Researcher: The target is a dinitrogenase iron-molybdenum cofactor biosynthesis protein, or possibly one domain of it, from a Candidatus Lokiarchaeota archaeon.

Its sequence: MRKIIAIPANGPDLSDTISEHFGHCNYYLGVQINEDQTFEKTFSIQNNGHTGCMEPVMNLINKSVTEVIVGGIGGRPYMGFIQLGIPLNQGIVGRTVRENVELFINGKLTPLKDASCGGDPTHTHN

The starting nanobody: DVQLQESGGGLVQAGGSLRLSCAASGSITLSDVAGWWRQAPGKEREFVARILGDGSTFLADSVKGRFTISIDSAENTLALQMNRLKPEDTAVYYCFAFVERWYWGQGTQVTVSS

What is the site like?

Modeller: It is a largely hydrophobic helical patch, including M54, M58, I61 and L84, with polar N62 and Q83 and adjoining loops. Every structure and binding outcome here comes from computation, not measurement. Numbering runs sequentially along each chain, without an antibody scheme. Each trial is compared with the reference, the best design so far.

Researcher: What does L52Q do in the binder's CDR2?

Modeller: It is predicted to bind far better, and becomes the reference. Leucine rests against target I61. Glutamine keeps that contact and adds a hydrogen bond to the I61 backbone, which plausibly explains the gain.

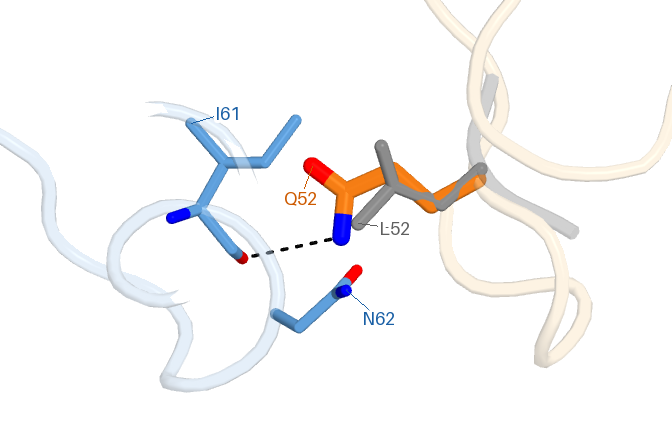
L52Q beside target I61 and N62, with the old side chain gray, the new one orange and target residues blue. These views use one predicted model apiece and draw its polar contacts as dashes; a bond that most other predictions lack is treated as absent in the text.

Researcher: And D32I, in CDR1?

Modeller: Predicted affinity is about the same, so the reference stays. Both side chains only graze target M58, apparently leaving a hydrophobic replacement little to bury.

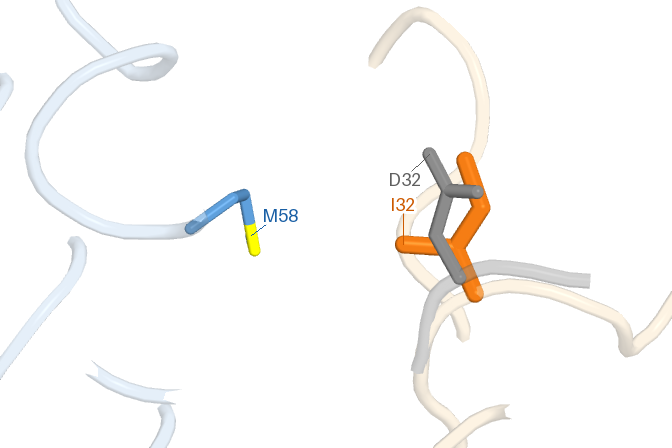
D32I near target M58.

Researcher: What about Q52L and S56R in CDR2, with F98Y and W102F in CDR3?

Modeller: The combination ranks better, and all four carry forward. L52 gives up the hydrogen bond to target I61. Where serine had no stable contact, R56 hydrogen-bonds to target S64 and the N62 backbone. Y98 still lies against target M54 and M58, and F102 against M54, G80, Q83 and L84. Binder R50 shifts its packing from target L84 to I86, and binder F58 gains target T66. Arginine's reach may offset the lost bond, but no replacement can take sole credit.

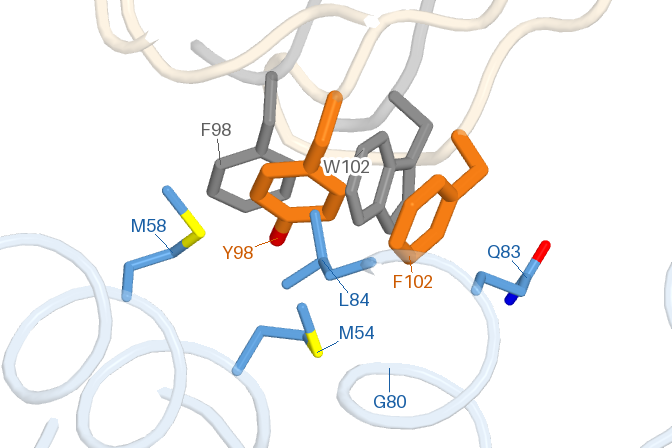
W102F and F98Y with target M54, M58, G80, Q83 and L84.

Researcher: How do D32S, L52F, F96L and F102Y fare together?

Modeller: They are expected to reduce affinity sharply and are dropped. In the reference, D32 skims target M58, L52 meets I61, and the CDR3 rings F96 and F102 share target L84. The variant cannot be placed reliably, so its contacts are unknown. Disturbed packing around L84 is one possible cause.

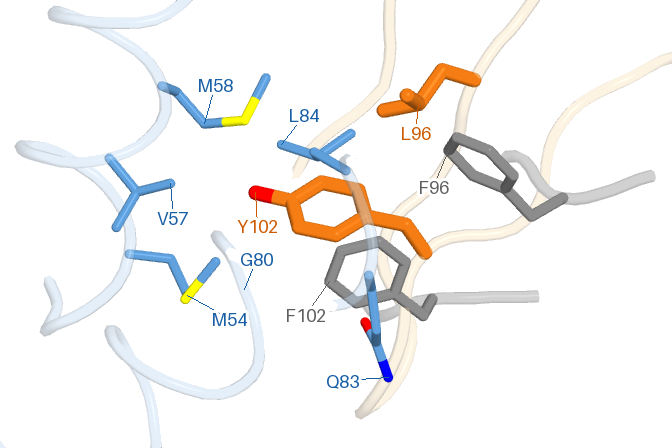
F102Y and F96L with target M54, V57, M58, G80, Q83 and L84.

Researcher: What comes of A34S in CDR1 with T57P in CDR2?

Modeller: Predicted affinity is higher, and this becomes the reference. Neither position holds a lasting contact with the target before or after, so contacts don't explain the gain. Proline might stiffen the loop between binder R56 and F58, but its effect isn't isolated.

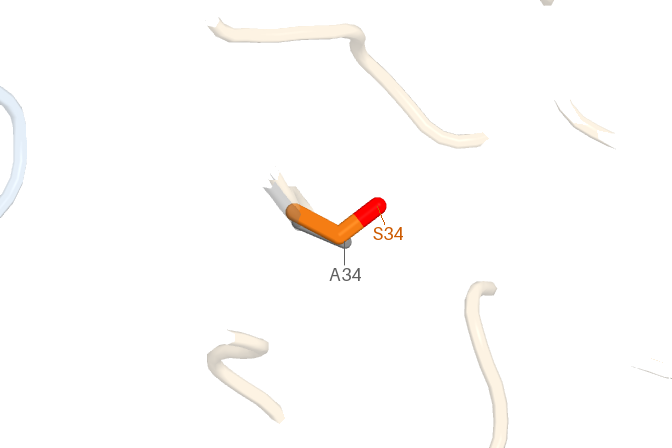
A34S, with no target residue close enough to draw.

Researcher: And R50H, R56L, F58L and L59A, all in CDR2?

Modeller: That trial ranks far worse, so the reference holds. R50 hydrogen-bonds to the backbones of target V65 and L84 and leans on I86, whereas histidine keeps only the L84 bond. L56 touches target S64 but cannot make arginine's hydrogen bonds. F58 lies against target M1 and T66, while leucine merely brushes T66, G85 and I86. A59 loses a faint contact with target M1. The binder also shifts, and its framework W104 loses a hydrogen bond to target Q83. The lost polar anchoring probably contributes.

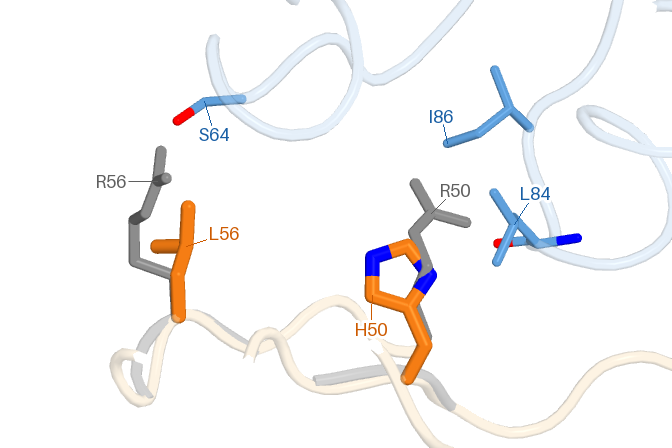
R50H and R56L with target S64, L84 and I86, the old binder overlaid on the new pose.

Researcher: What does L30F do in CDR1?

Modeller: Predicted binding is essentially unchanged, and leucine stays. Neither side chain engages the target consistently, so the ring seems to have nothing to cover.

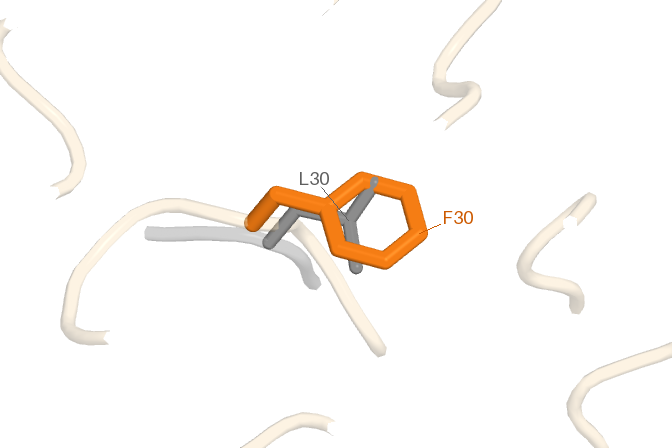
L30F, with no target residue near enough to show.

Researcher: And its neighbour, T29N?

Modeller: It ranks about level and isn't kept. One small polar residue replaces another, and neither has a stable partner on the target.

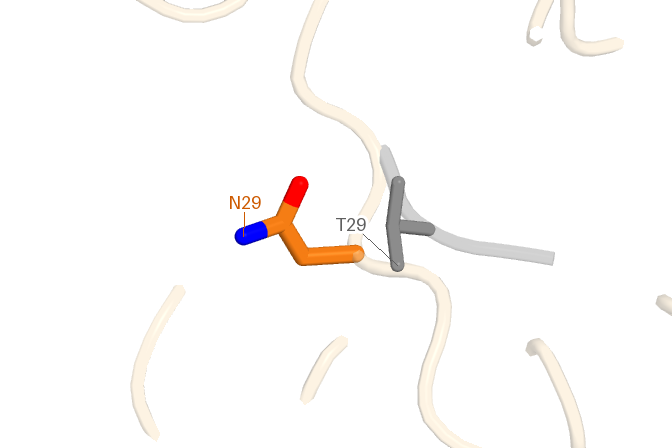
T29N, with no target residue within drawing range.

Researcher: What about L59V with F96L?

Modeller: The pair is predicted to diminish binding greatly and is discarded. Binder L59 only grazes target M1, while F96 presses against target L84. The variant has no dependable pose. Losing the ring is the likelier cause, though L59V may contribute.

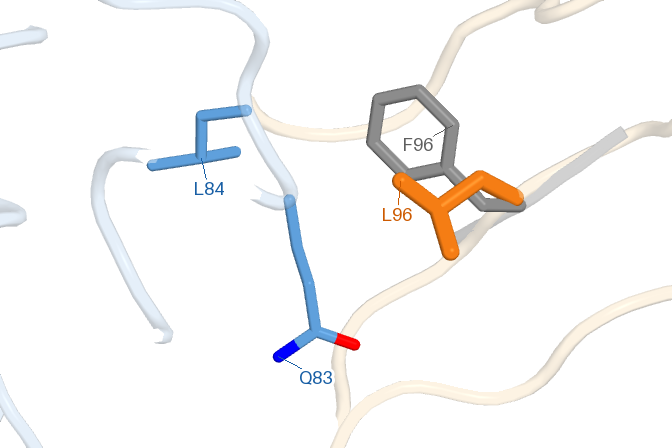
F96L with target Q83 and L84, the variant overlaid on the earlier design's pose.

Researcher: How about R56H, F58Q, F96Q and Y98V?

Modeller: Predicted affinity is far lower, and the reference stands. These replacements remove the arginine bonded to target N62 and S64, along with rings that meet target M1, T66, L84, M54 and M58. The new contacts are uncertain, but smaller or more polar side chains would plausibly cover this surface less well.

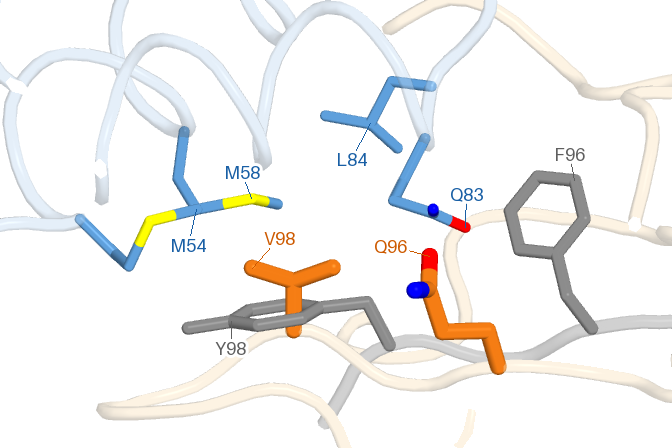
Y98V and F96Q with target M54, M58, Q83 and L84.

Researcher: What if L30F is paired with E100G in CDR3?

Modeller: Expected affinity hardly moves, and neither is retained. Both positions lack persistent target contacts before and after, which may be why added bulk and a lost charge are tolerated.

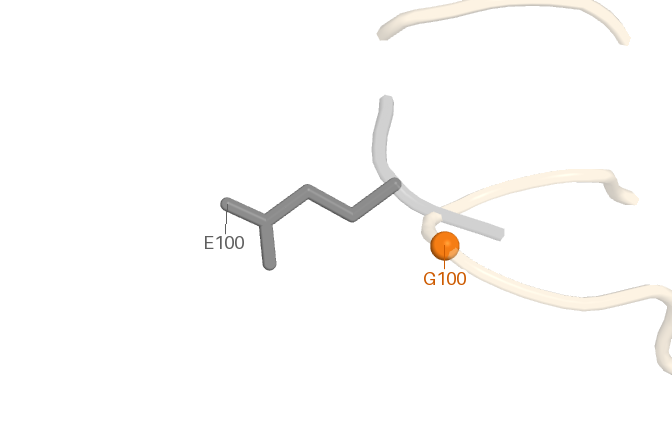
E100G, with no target residue close enough to draw.

Researcher: And V33E, R50M, F96Y and F102M?

Modeller: This variant is predicted to bind far worse and is set aside. In the reference, CDR1's V33 nestles among target M58, I61 and L84, where a charge would probably be costly. Methionine cannot reproduce R50's hydrogen bonds to the target backbone, and the binder's F96 and F102, both against L84, change too. With no trustworthy pose, these possible causes remain unresolved.

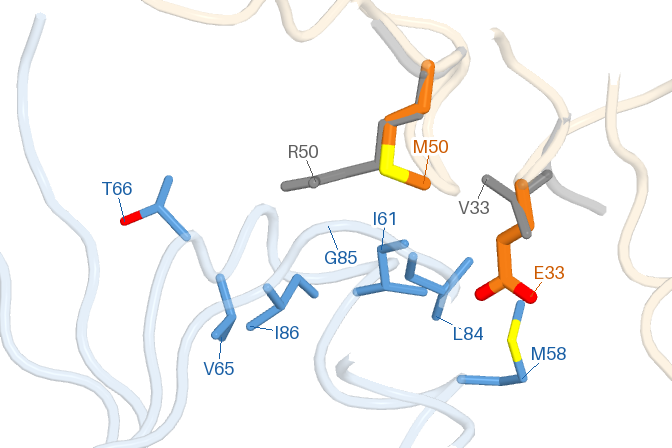
V33E and R50M with target M58, I61, V65, T66, L84, G85 and I86, the variant overlaid on the earlier design's pose.

Researcher: What happens with V33S and R56V?

Modeller: Together they rank far worse, so neither is kept. Serine puts a hydroxyl where V33 meets hydrophobic target M58, I61 and L84, and valine cannot supply R56's bonds to target N62 and S64. Either could matter, and the variant's placement is too uncertain to show new contacts.

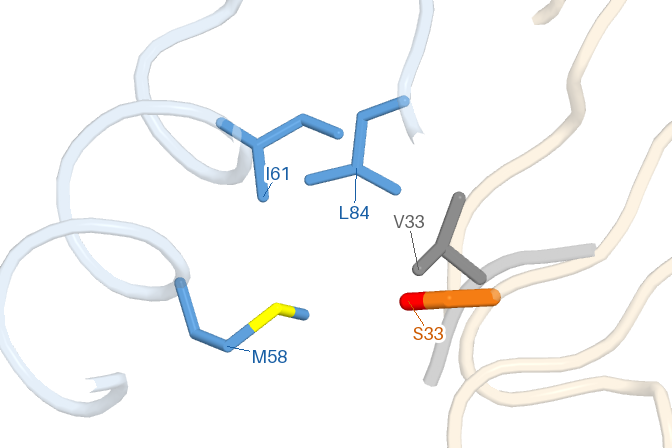
V33S with target M58, I61 and L84, the variant overlaid on the earlier design's pose.

Researcher: How does D32E compare?

Modeller: Predicted affinity is similar, and aspartate remains. The longer acid still only skims target M58, consistent with a peripheral position that also tolerates isoleucine.

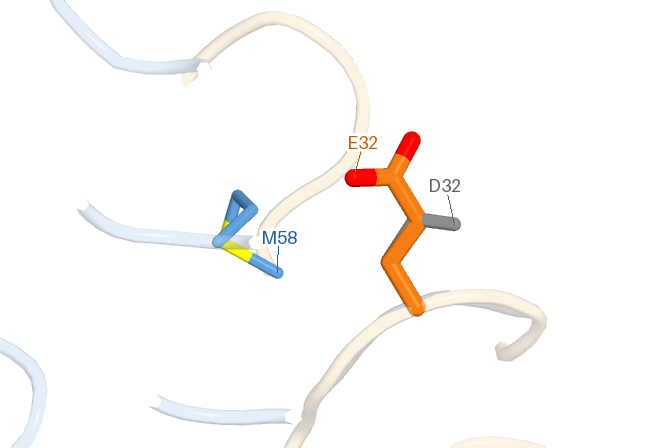
D32E near target M58, the old binder overlaid on the new pose.

Researcher: What does F102L do?

Modeller: It is expected to reduce affinity greatly, so phenylalanine stays. The ring spans target M54, G80, Q83 and L84, whereas leucine reaches only Q83. Binder L52 also loses target I61, and binder W104 loses both its packing and its hydrogen bond with Q83. Hydrophobicity alone seems insufficient here: a broad, flat ring may seat the surrounding interface.

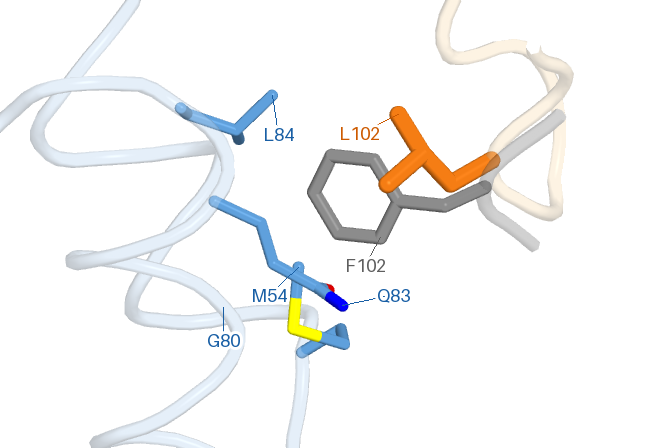
F102L with target M54, G80, Q83 and L84.

Researcher: And F58Y?

Modeller: It ranks about the same, leaving the reference in place. Either ring rests against target M1 and T66, and the hydroxyl adds no evident interaction.

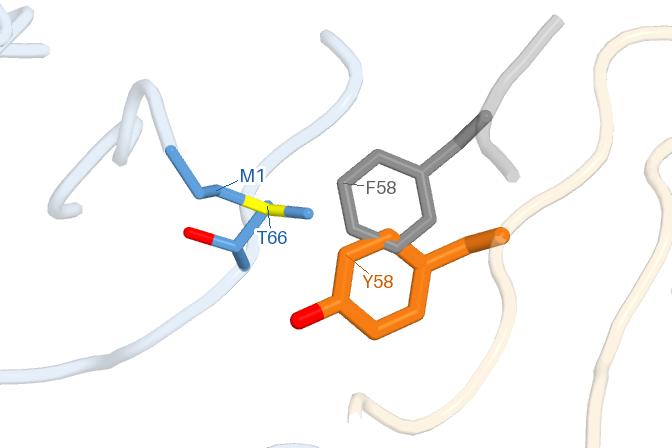
F58Y with target M1 and T66.

Researcher: Which design is best overall?

Modeller: The one carrying A34S, S56R, T57P, F98Y and W102F, with position 52 back to leucine. It is predicted to bind far better than the start, and its interface is modelled with confidence.

Its sequence: DVQLQESGGGLVQAGGSLRLSCAASGSITLSDVSGWWRQAPGKEREFVARILGDGRPFLADSVKGRFTISIDSAENTLALQMNRLKPEDTAVYYCFAYVERFYWGQGTQVTVSS

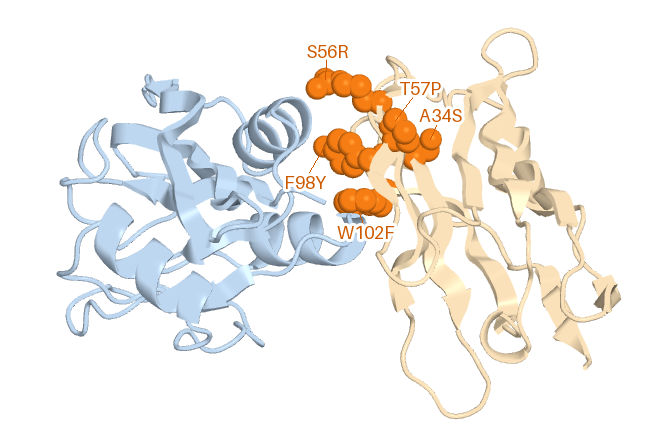
The whole final complex, with the target pale blue, the binder pale orange and side chains that differ from the start as orange spheres.

Researcher: What does this target want from a binder?

Modeller: The predictions favor hydrophobic and aromatic cover for its helices. Binder V33 meets target M58, I61 and L84, while F96 meets L84 and Y98 meets M54 and M58. The clearest case is the ring at binder 102, where leucine alone ranks far worse. From the framework, W37 and W104 hydrogen-bond to target Q83, and F47 covers target L84 and G85.

Beside that patch, they favor long hydrogen-bond donors: binder R50 for the target's V65 and L84 backbones, and R56 for N62 and S64. Binder 58 accepts phenylalanine or tyrosine. At binder 52, glutamine ranks far better than leucine in the starting design, but is untested in the final one.

Replacements at binder 29, 30, 32 and 100 show no predicted benefit. The predictions argue against shrinking F102 to leucine, making V33 polar, replacing F96 or removing either arginine, though the evidence for those last three comes only from combined replacements.